Replacements in an antibody Fv against a putative Synechococcus nuclease

The target is a putative nuclease from unclassified Synechococcus: MTSLSIPRLLLSGAILSATLSATLSSAAWAEPHPRQAVMVLAINNGQGVLVDLGDQGRAVRLACVQAPLAQQQPWSRLAIQQLQRLLPVGSEVVLELRARDVYGRLVARLLMQDNDVAQPLLLQGVVFA
The starting antibody, with heavy and light chains each numbered sequentially from their first residue: VH: QVQLTESGPGLVAPSQSLSITCTVSGFSLSSASIHWVRQPPGKGLEWLVVITNTGSAYYNSALKSRLSISKDNSKSQVFLKMNSLQTDDTAMYYCARDSAPAYWGQGTTLTVSS VL: DIELTQSPATLSVTPGDSVSLSCRASQSVLILLHWYQQKSHESPRLLIKYMSESMSGIPSRFSGSGSGTDFTLSINSVETEDFGMYFCQQYLERPLTFGGGTKLEIK

Computed backbone of the complex, before any changes:
Amino acid sequence: MTSLSIPRLLLSGAILSATLSATLSSAAWAEPHPRQAVMVLAINNGQGVLVDLGDQGRAVRLACVQAPLAQQQPWSRLAIQQLQRLLPVGSEVVLELRARDVYGRLVARLLMQDNDVAQPLLLQGVVFA
Amino acid sequence: QVQLTESGPGLVAPSQSLSITCTVSGFSLSSASIHWVRQPPGKGLEWLVVITNTGSAYYNSALKSRLSISKDNSKSQVFLKMNSLQTDDTAMYYCARDSAPAYWGQGTTLTVSS
Amino acid sequence: DIELTQSPATLSVTPGDSVSLSCRASQSVLILLHWYQQKSHESPRLLIKYMSESMSGIPSRFSGSGSGTDFTLSINSVETEDFGMYFCQQYLERPLTFGGGTKLEIK
Repeated sequence: MTSLSIPRLLLSGAILSATLSATLSSAAWAEPHPRQAVMVLAINNGQGVLVDLGDQGRAVRLACVQAPLAQQQPWSRLAIQQLQRLLPVGSEVVLELRARDVYGRLVARLLMQDNDVAQPLLLQGVVFA
Repeated sequence: QVQLTESGPGLVAPSQSLSITCTVSGFSLSSASIHWVRQPPGKGLEWLVVITNTGSAYYNSALKSRLSISKDNSKSQVFLKMNSLQTDDTAMYYCARDSAPAYWGQGTTLTVSS
Repeated sequence: DIELTQSPATLSVTPGDSVSLSCRASQSVLILLHWYQQKSHESPRLLIKYMSESMSGIPSRFSGSGSGTDFTLSINSVETEDFGMYFCQQYLERPLTFGGGTKLEIK
């Protein structure tokens, strides 16, 4: 509760500067996930994208989705095709890192103009949540 | 036109330190990564270090205790330093730009000899 | 570290022959494998990146193929200017590593 005993603090001047800095500081520190521009090199499957970080390549697993297995046709092919449309090879995207797995993949969101490419995949039903 | 040029001391005694400069033109160091790679005479290529466009550095762990890299974006220069030189550090030293990397300097020879 | 093993170490051929150079990785590098040519007293020259993408200006007789751990550089009808060293390089994991090289020499 540094809460806002505090909304009072939001109401008062000098304390508001302290509470505003506390709340603004909390908001300013609410982005724990680093972002960087990367180039799309290949689409490996409906959740797997190969990218170039500028100094090495890396495999990316799209965060928070599960693509159909290779045996689950036509859904596996459709997921790949749709991801290829969203992420053309050679395009620049923003990688927002969420984790690294034990096999060295980056678990990340890939953003085009601030839009997560996983979202249209989920909406079209070609991947699972 | 992208160019990279290495310059260094040529001959150094054992236990001394090496300082090599990579001078670049045709691009900004703030937009590209620069690698250092060496090649002993008659032998293969060994990757040493990269400095990224944002200034992060990642070293070959076998050499990390002896290497440091820095850059000056305004001078278009990258600096490689290596301490505690031994005769087996004798090699051609290259700087190279980006991805692959695709653009290589012509290299500078280092001989470590008493 | 990912180890790259190139074979053969030396390949002696007559101009006009077609050849294949092998690179095997100690673990999968996906398509993140590059091929370089290095002639005597020159810097390495990138021929093929990402397994199969030819660089601008590289003659069409050079091509790359493979998957995961097994990669091949093919030179269709070797020309005299092709003699020299060839290195593969993986781009997946730091430290970036190179193969030991294949020397292509005139028979």
All structures and binding effects described here are computed predictions; none has been measured in a laboratory.

1. Imagine a version of this binder that differs from the starting sequence only by light-chain L32I (CDR-L1), Y50F (CDR-L2) and L92Q (CDR-L3). How would its affinity for the target compare? Much lower, by prediction. In the parent sequence, L32 rests against target L50 and G57, Y50 lies on L41 and hydrogen-bonds to D52, and the backbone of L92 hydrogen-bonds to Q56. With all three replacements the model no longer places the antibody reliably, so no new contacts can be read. The contacts do not show which replacement is responsible. The starting sequence remains the parent.

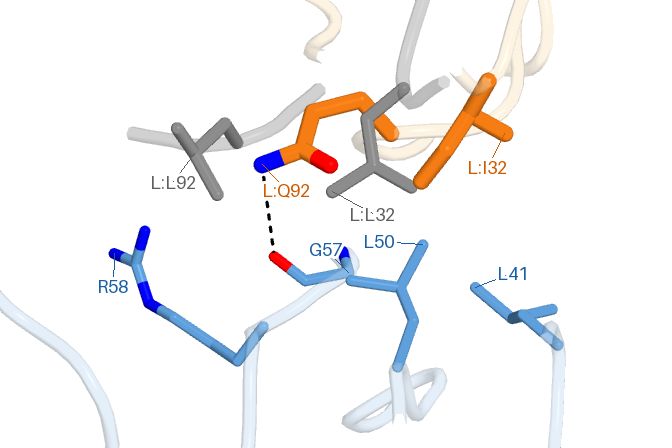
Light-chain L32I and L92Q near target L41, L50, G57 and R58, with old side chains in gray, new ones in orange and target residues in blue. These views use one predicted model apiece and draw its polar contacts as dashes; the text follows the consensus of the predictions, so the two can differ.

2. If we make the single replacement Y50L in light CDR-L2, do we lose affinity? No, the prediction is that we gain it. Y50 touches target L41 and hydrogen-bonds to D52; L50 keeps the contact with L41 and gives up the hydrogen bond. Elsewhere, heavy Y58 now reaches D55, while heavy H35 and T52 lose their contacts with it, and light Y91 loses a hydrogen bond to the backbone of Q56. A plausible reason is that a purely hydrophobic side chain suits a leucine neighbor. Y50L is carried forward, and the sequence containing it is the new parent.

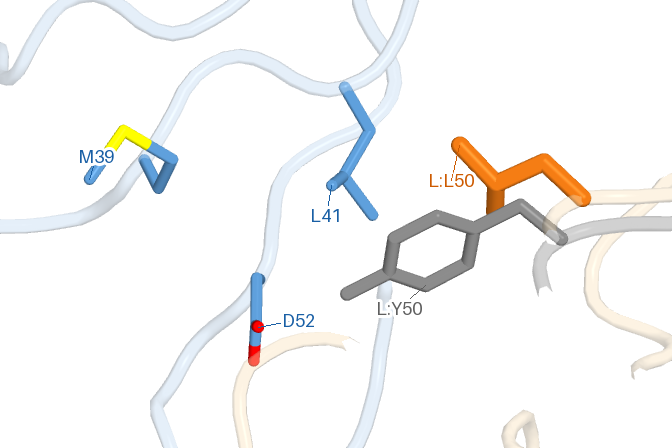
Light-chain Y50L beside target M39, L41 and D52.

3. Is it true that combining heavy S99H (CDR-H3) with light L50Y (CDR-L2) and Y91R (CDR-L3) would leave binding to the target unaffected? No, predicted binding drops sharply. In the parent sequence S99 only grazes D52 and L50 covers L41. Y91 does far more: it hydrogen-bonds to D52, lies against D52, D55, Q56 and G57, and pairs backbone to backbone with G57. The variant has no dependable modelled position. Arginine lacks tyrosine's aromatic ring, which may matter at 91, but this step cannot separate the three replacements. The parent sequence stands.

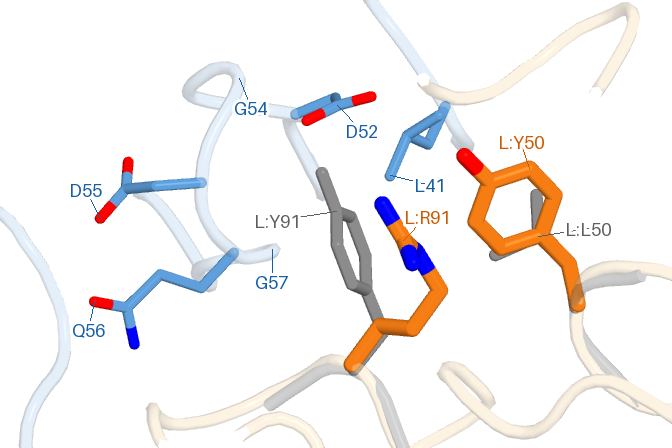
Light-chain Y91R and L50Y laid onto the parent's pose, with target L41, D52, G54, D55, Q56 and G57.

4. Imagine a version of this binder that differs from the parent sequence only by three light CDR-L3 replacements, Y91N, E93T and R94Y. How would its affinity compare? Much lower, by prediction. Y91 has the broad set of contacts just described, E93 makes only a marginal one with Q56, and R94 forms a salt bridge with D55 while also hydrogen-bonding to Q56 and resting against it. The model loses confidence in the whole arrangement. Tyrosine at 94 has no positive charge to offer D55, a likely handicap, though its share of the drop is unknown. The parent sequence is unchanged.

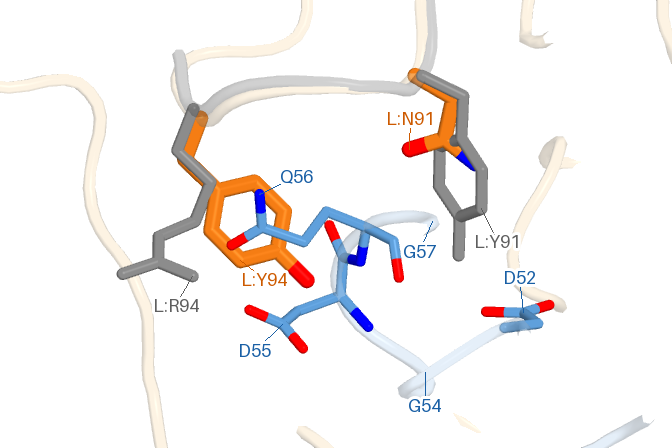
Light-chain Y91N and R94Y laid onto the parent's pose, with target D52, G54, D55, Q56 and G57.

5. If we make the replacement R94K in light CDR-L3, do we lose affinity? No, affinity is predicted to stay about the same. K94 reproduces what R94 does: the salt bridge with D55, the hydrogen bond to Q56 and the contact along Q56. Heavy T52 also comes to rest against D55. The likely explanation is that lysine keeps the positive charge that the acidic D55 calls for. With no clear gain, R94 stays in the parent sequence.

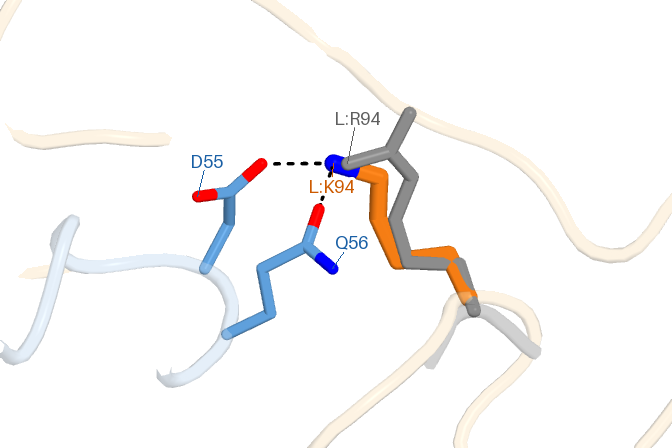
Light-chain R94K facing target D55 and Q56.

6. Is it true that heavy S99R, in CDR-H3, would leave binding to the target unaffected? Yes, essentially unaffected, according to the prediction. S99 has only a slight contact with D52. R99 leans on M39 instead, and no contact with D52 is modelled despite the opposite charges. Perhaps the new contact with M39 is worth little more than the one it replaces. S99 is retained in the parent sequence.

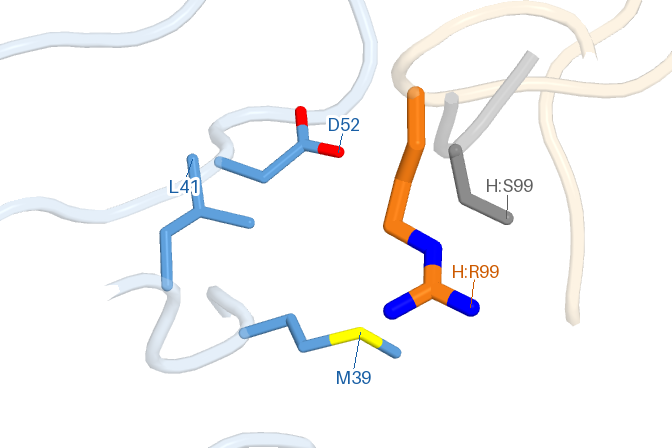
Heavy-chain S99R with target M39, L41 and D52.

7. Imagine a version of this binder that differs from the parent sequence only by light M55L, at the edge of CDR-L2. How would its affinity compare? Roughly unchanged, by prediction. M55 has no lasting contact with the target, and neither does L55. Exchanging one hydrophobic side chain for another away from the interface would be expected to matter little. M55 stays.

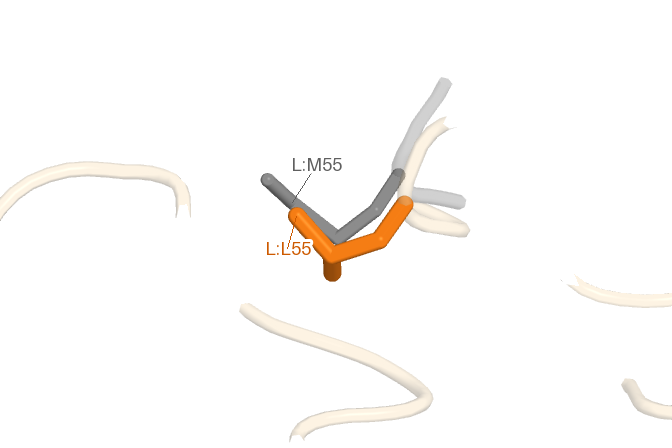
Light-chain M55L, with no target residue close enough to be drawn.

8. If we make heavy N53D (CDR-H2) and D98G (CDR-H3) together with light R94Y (CDR-L3), do we lose affinity? Yes, the predicted affinity falls a long way. Neither N53 nor D98 has a steady contact with the target, whereas R94 holds D55 through a salt bridge and Q56 through a hydrogen bond. The variant's position on the target is not modelled with confidence. Removing the positive charge opposite D55 is a reasonable suspect, but the two heavy-chain replacements cannot be cleared. The parent sequence is kept.

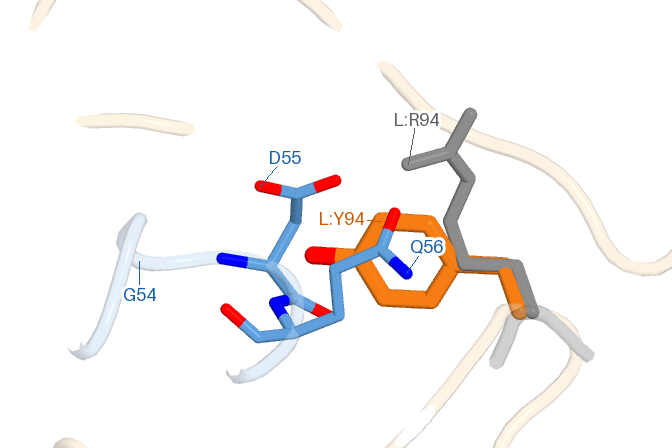
Light-chain R94Y laid onto the parent's pose, with target G54, D55 and Q56.

9. Is it true that heavy S33D (CDR-H1) with light L32R (CDR-L1) and Y91T (CDR-L3) would leave binding to the target unaffected? No, binding is predicted to drop sharply. All three positions are in use: S33 hydrogen-bonds to the backbone of G54, L32 sits against L50 and G57, and Y91 contacts everything from D52 to G57 except G54. The model finds no trustworthy placement for the variant. Threonine is much smaller than tyrosine and probably cannot cover the same surface, yet the other two replacements may contribute as well. Nothing is carried forward.

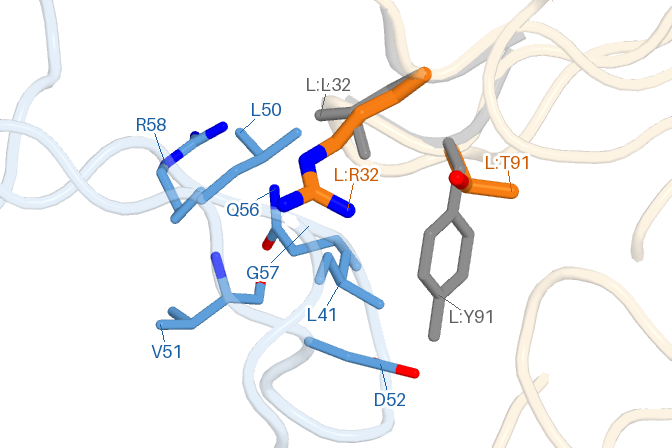
Light-chain L32R and Y91T laid onto the parent's pose, with target L41, L50, V51, D52, Q56, G57 and R58.

10. Imagine a version of this binder that differs from the parent sequence only by heavy T52N and Y58K (both CDR-H2) and light L92D (CDR-L3). How would its affinity compare? Lower, by prediction, though the antibody is still placed on the target. T52's faint contact with D55 disappears, and Y58's fuller contact with D55 shrinks to a slight one in K58. The backbone at light 92 keeps its hydrogen bond to Q56 but loses the one to R58. Light Y91 regains a hydrogen bond to the backbone of Q56. The thinner contact with D55 and R58 may explain the decline, without showing which replacement matters most. The parent sequence stays as it is.

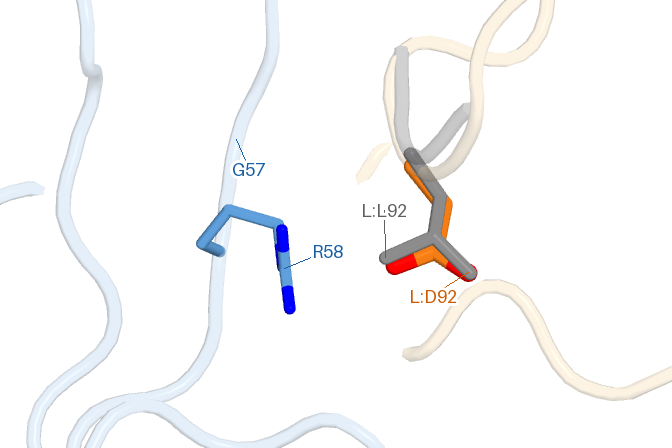
Light-chain L92D near target G57 and R58.

11. If we make heavy D98Y and S99H (both CDR-H3) together with light L92F (CDR-L3), do we lose affinity? No, the prediction is a gain. H99 touches M39 and L41 and hydrogen-bonds to D52, where S99 managed only a slight contact. F92 lies against R58 and keeps the backbone hydrogen bond to it, but drops the one to Q56; the backbone of R94 now supplies a bond to Q56, though R94's side chain no longer rests there. Heavy T52 gains contact with G54, and heavy A100 with M39. Y98, like D98, has no steady contact. The larger aromatic side chains at 99 and 92 probably supply much of the added contact, but credit cannot be divided. All three replacements join Y50L in the new parent sequence.

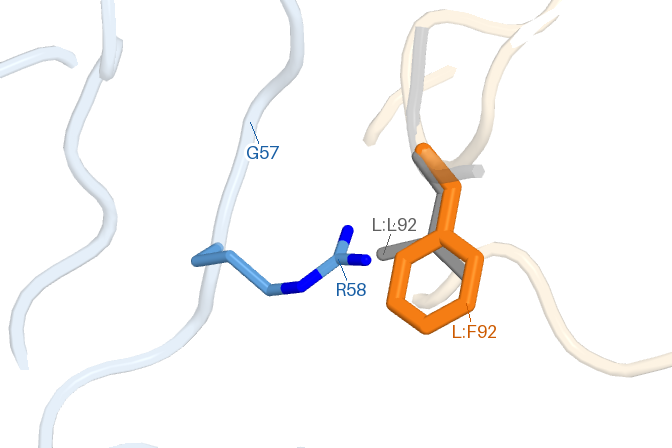
Light-chain L92F near target G57 and R58.

12. Is it true that heavy S33A (CDR-H1) with light L50Y (CDR-L2) and Y91R (CDR-L3) would leave binding to the target unaffected? No, predicted binding drops sharply. S33 hydrogen-bonds to the backbone of G54 and touches that residue, L50 covers L41, and Y91 retains its wide contacts around D52, D55, Q56 and G57. The variant cannot be positioned with confidence. Alanine has no hydroxyl with which to replace serine's hydrogen bond, a probable cost, but one that is mixed with two others. The parent sequence holds.

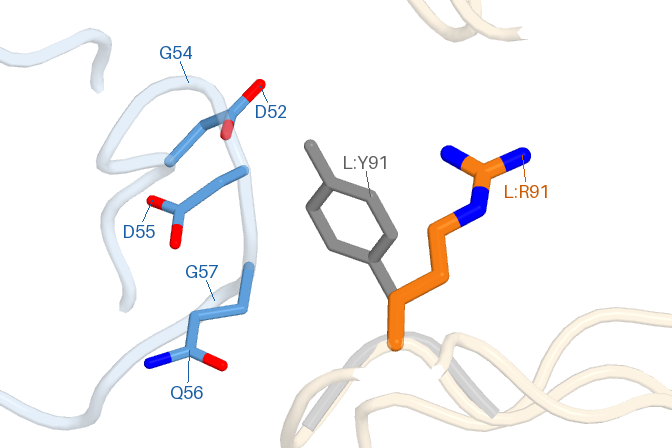
Light-chain Y91R laid onto the parent's pose, with target D52, G54, D55, Q56 and G57.

13. Imagine a version of this binder that differs from the parent sequence only by light L32V (CDR-L1), Y91R and L96F (both CDR-L3). How would its affinity compare? Much lower, by prediction. L32 rests on L50 and G57, Y91 makes its many contacts, and L96 is only marginally in touch with D55 and Q56. Again the modelled placement is unreliable. Arginine's lack of an aromatic ring may be part of the trouble, but the grouping leaves the cause open. The parent sequence is unchanged.

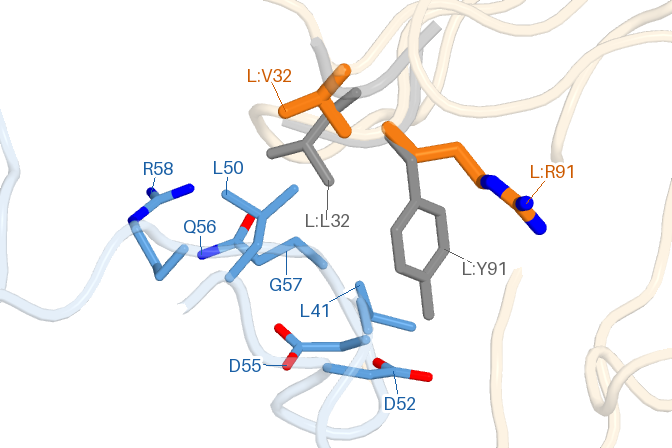
Light-chain Y91R and L32V laid onto the parent's pose, with target L41, L50, D52, D55, Q56, G57 and R58.

14. If we make the replacement T52N in heavy CDR-H2, do we lose affinity? No, affinity is predicted to hold about level. T52 rests against G54, while N52 makes only a slight contact there. Both side chains are small and polar, and this contact probably contributes little. T52 remains in the parent sequence.

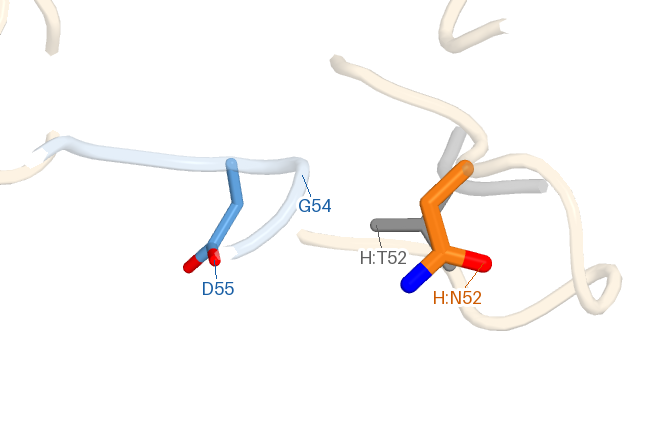
Heavy-chain T52N near target G54 and D55.

The best design is therefore the parent sequence set at step 11, which differs from the start by light Y50L and L92F and heavy D98Y and S99H. It is predicted to bind far better than the starting antibody, and its modelled interface carries moderate confidence: VH: QVQLTESGPGLVAPSQSLSITCTVSGFSLSSASIHWVRQPPGKGLEWLVVITNTGSAYYNSALKSRLSISKDNSKSQVFLKMNSLQTDDTAMYYCARYHAPAYWGQGTTLTVSS VL: DIELTQSPATLSVTPGDSVSLSCRASQSVLILLHWYQQKSHESPRLLIKLMSESMSGIPSRFSGSGSGTDFTLSINSVETEDFGMYFCQQYFERPLTFGGGTKLEIK

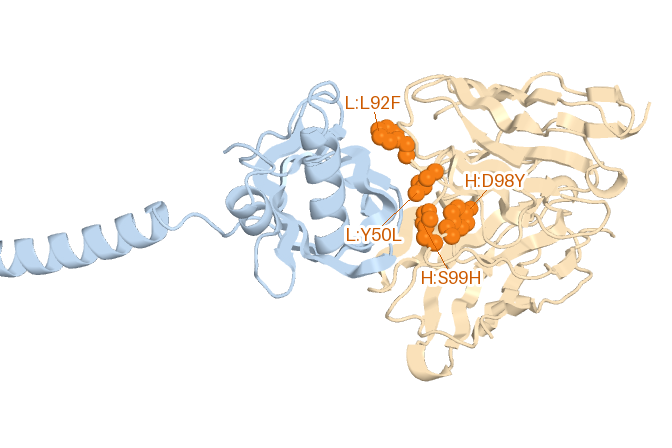
The whole final complex, with the target in pale blue, the binder in pale orange and the side chains that differ from the start as orange spheres.

What does this target want from a binder? The predictions favor a light chain that carries much of the interface. At light 91 they favor tyrosine, which serves D52, D55, Q56 and G57 together; arginine, asparagine and threonine there all appear in steps with large predicted losses, though never alone. At light 94 a positive charge suits D55, and arginine and lysine are predicted to be equivalent; tyrosine appears only in failing combinations. Light 50 favors leucine against L41, the one gain traced to a single replacement. Light 32 is best left as leucine against L50 and G57, since isoleucine, arginine and valine occur only in groups that fare much worse.

On the heavy chain, serine at 33 is worth keeping for its hydrogen bond to the backbone of G54. Histidine at 99 and phenylalanine at light 92 belong to the favored design, reaching M39, L41 and D52 in the first case and R58 in the second, but their separate value is untested, as is that of Y98. Tyrosine at heavy 58 offers contact with D55 that lysine largely loses, again within a group. Heavy 52 tolerates asparagine, and light 55 tolerates leucine. Above all, the predictions advise against disturbing light 91, or removing the positive charge at light 94, in exchange for speculative contacts elsewhere.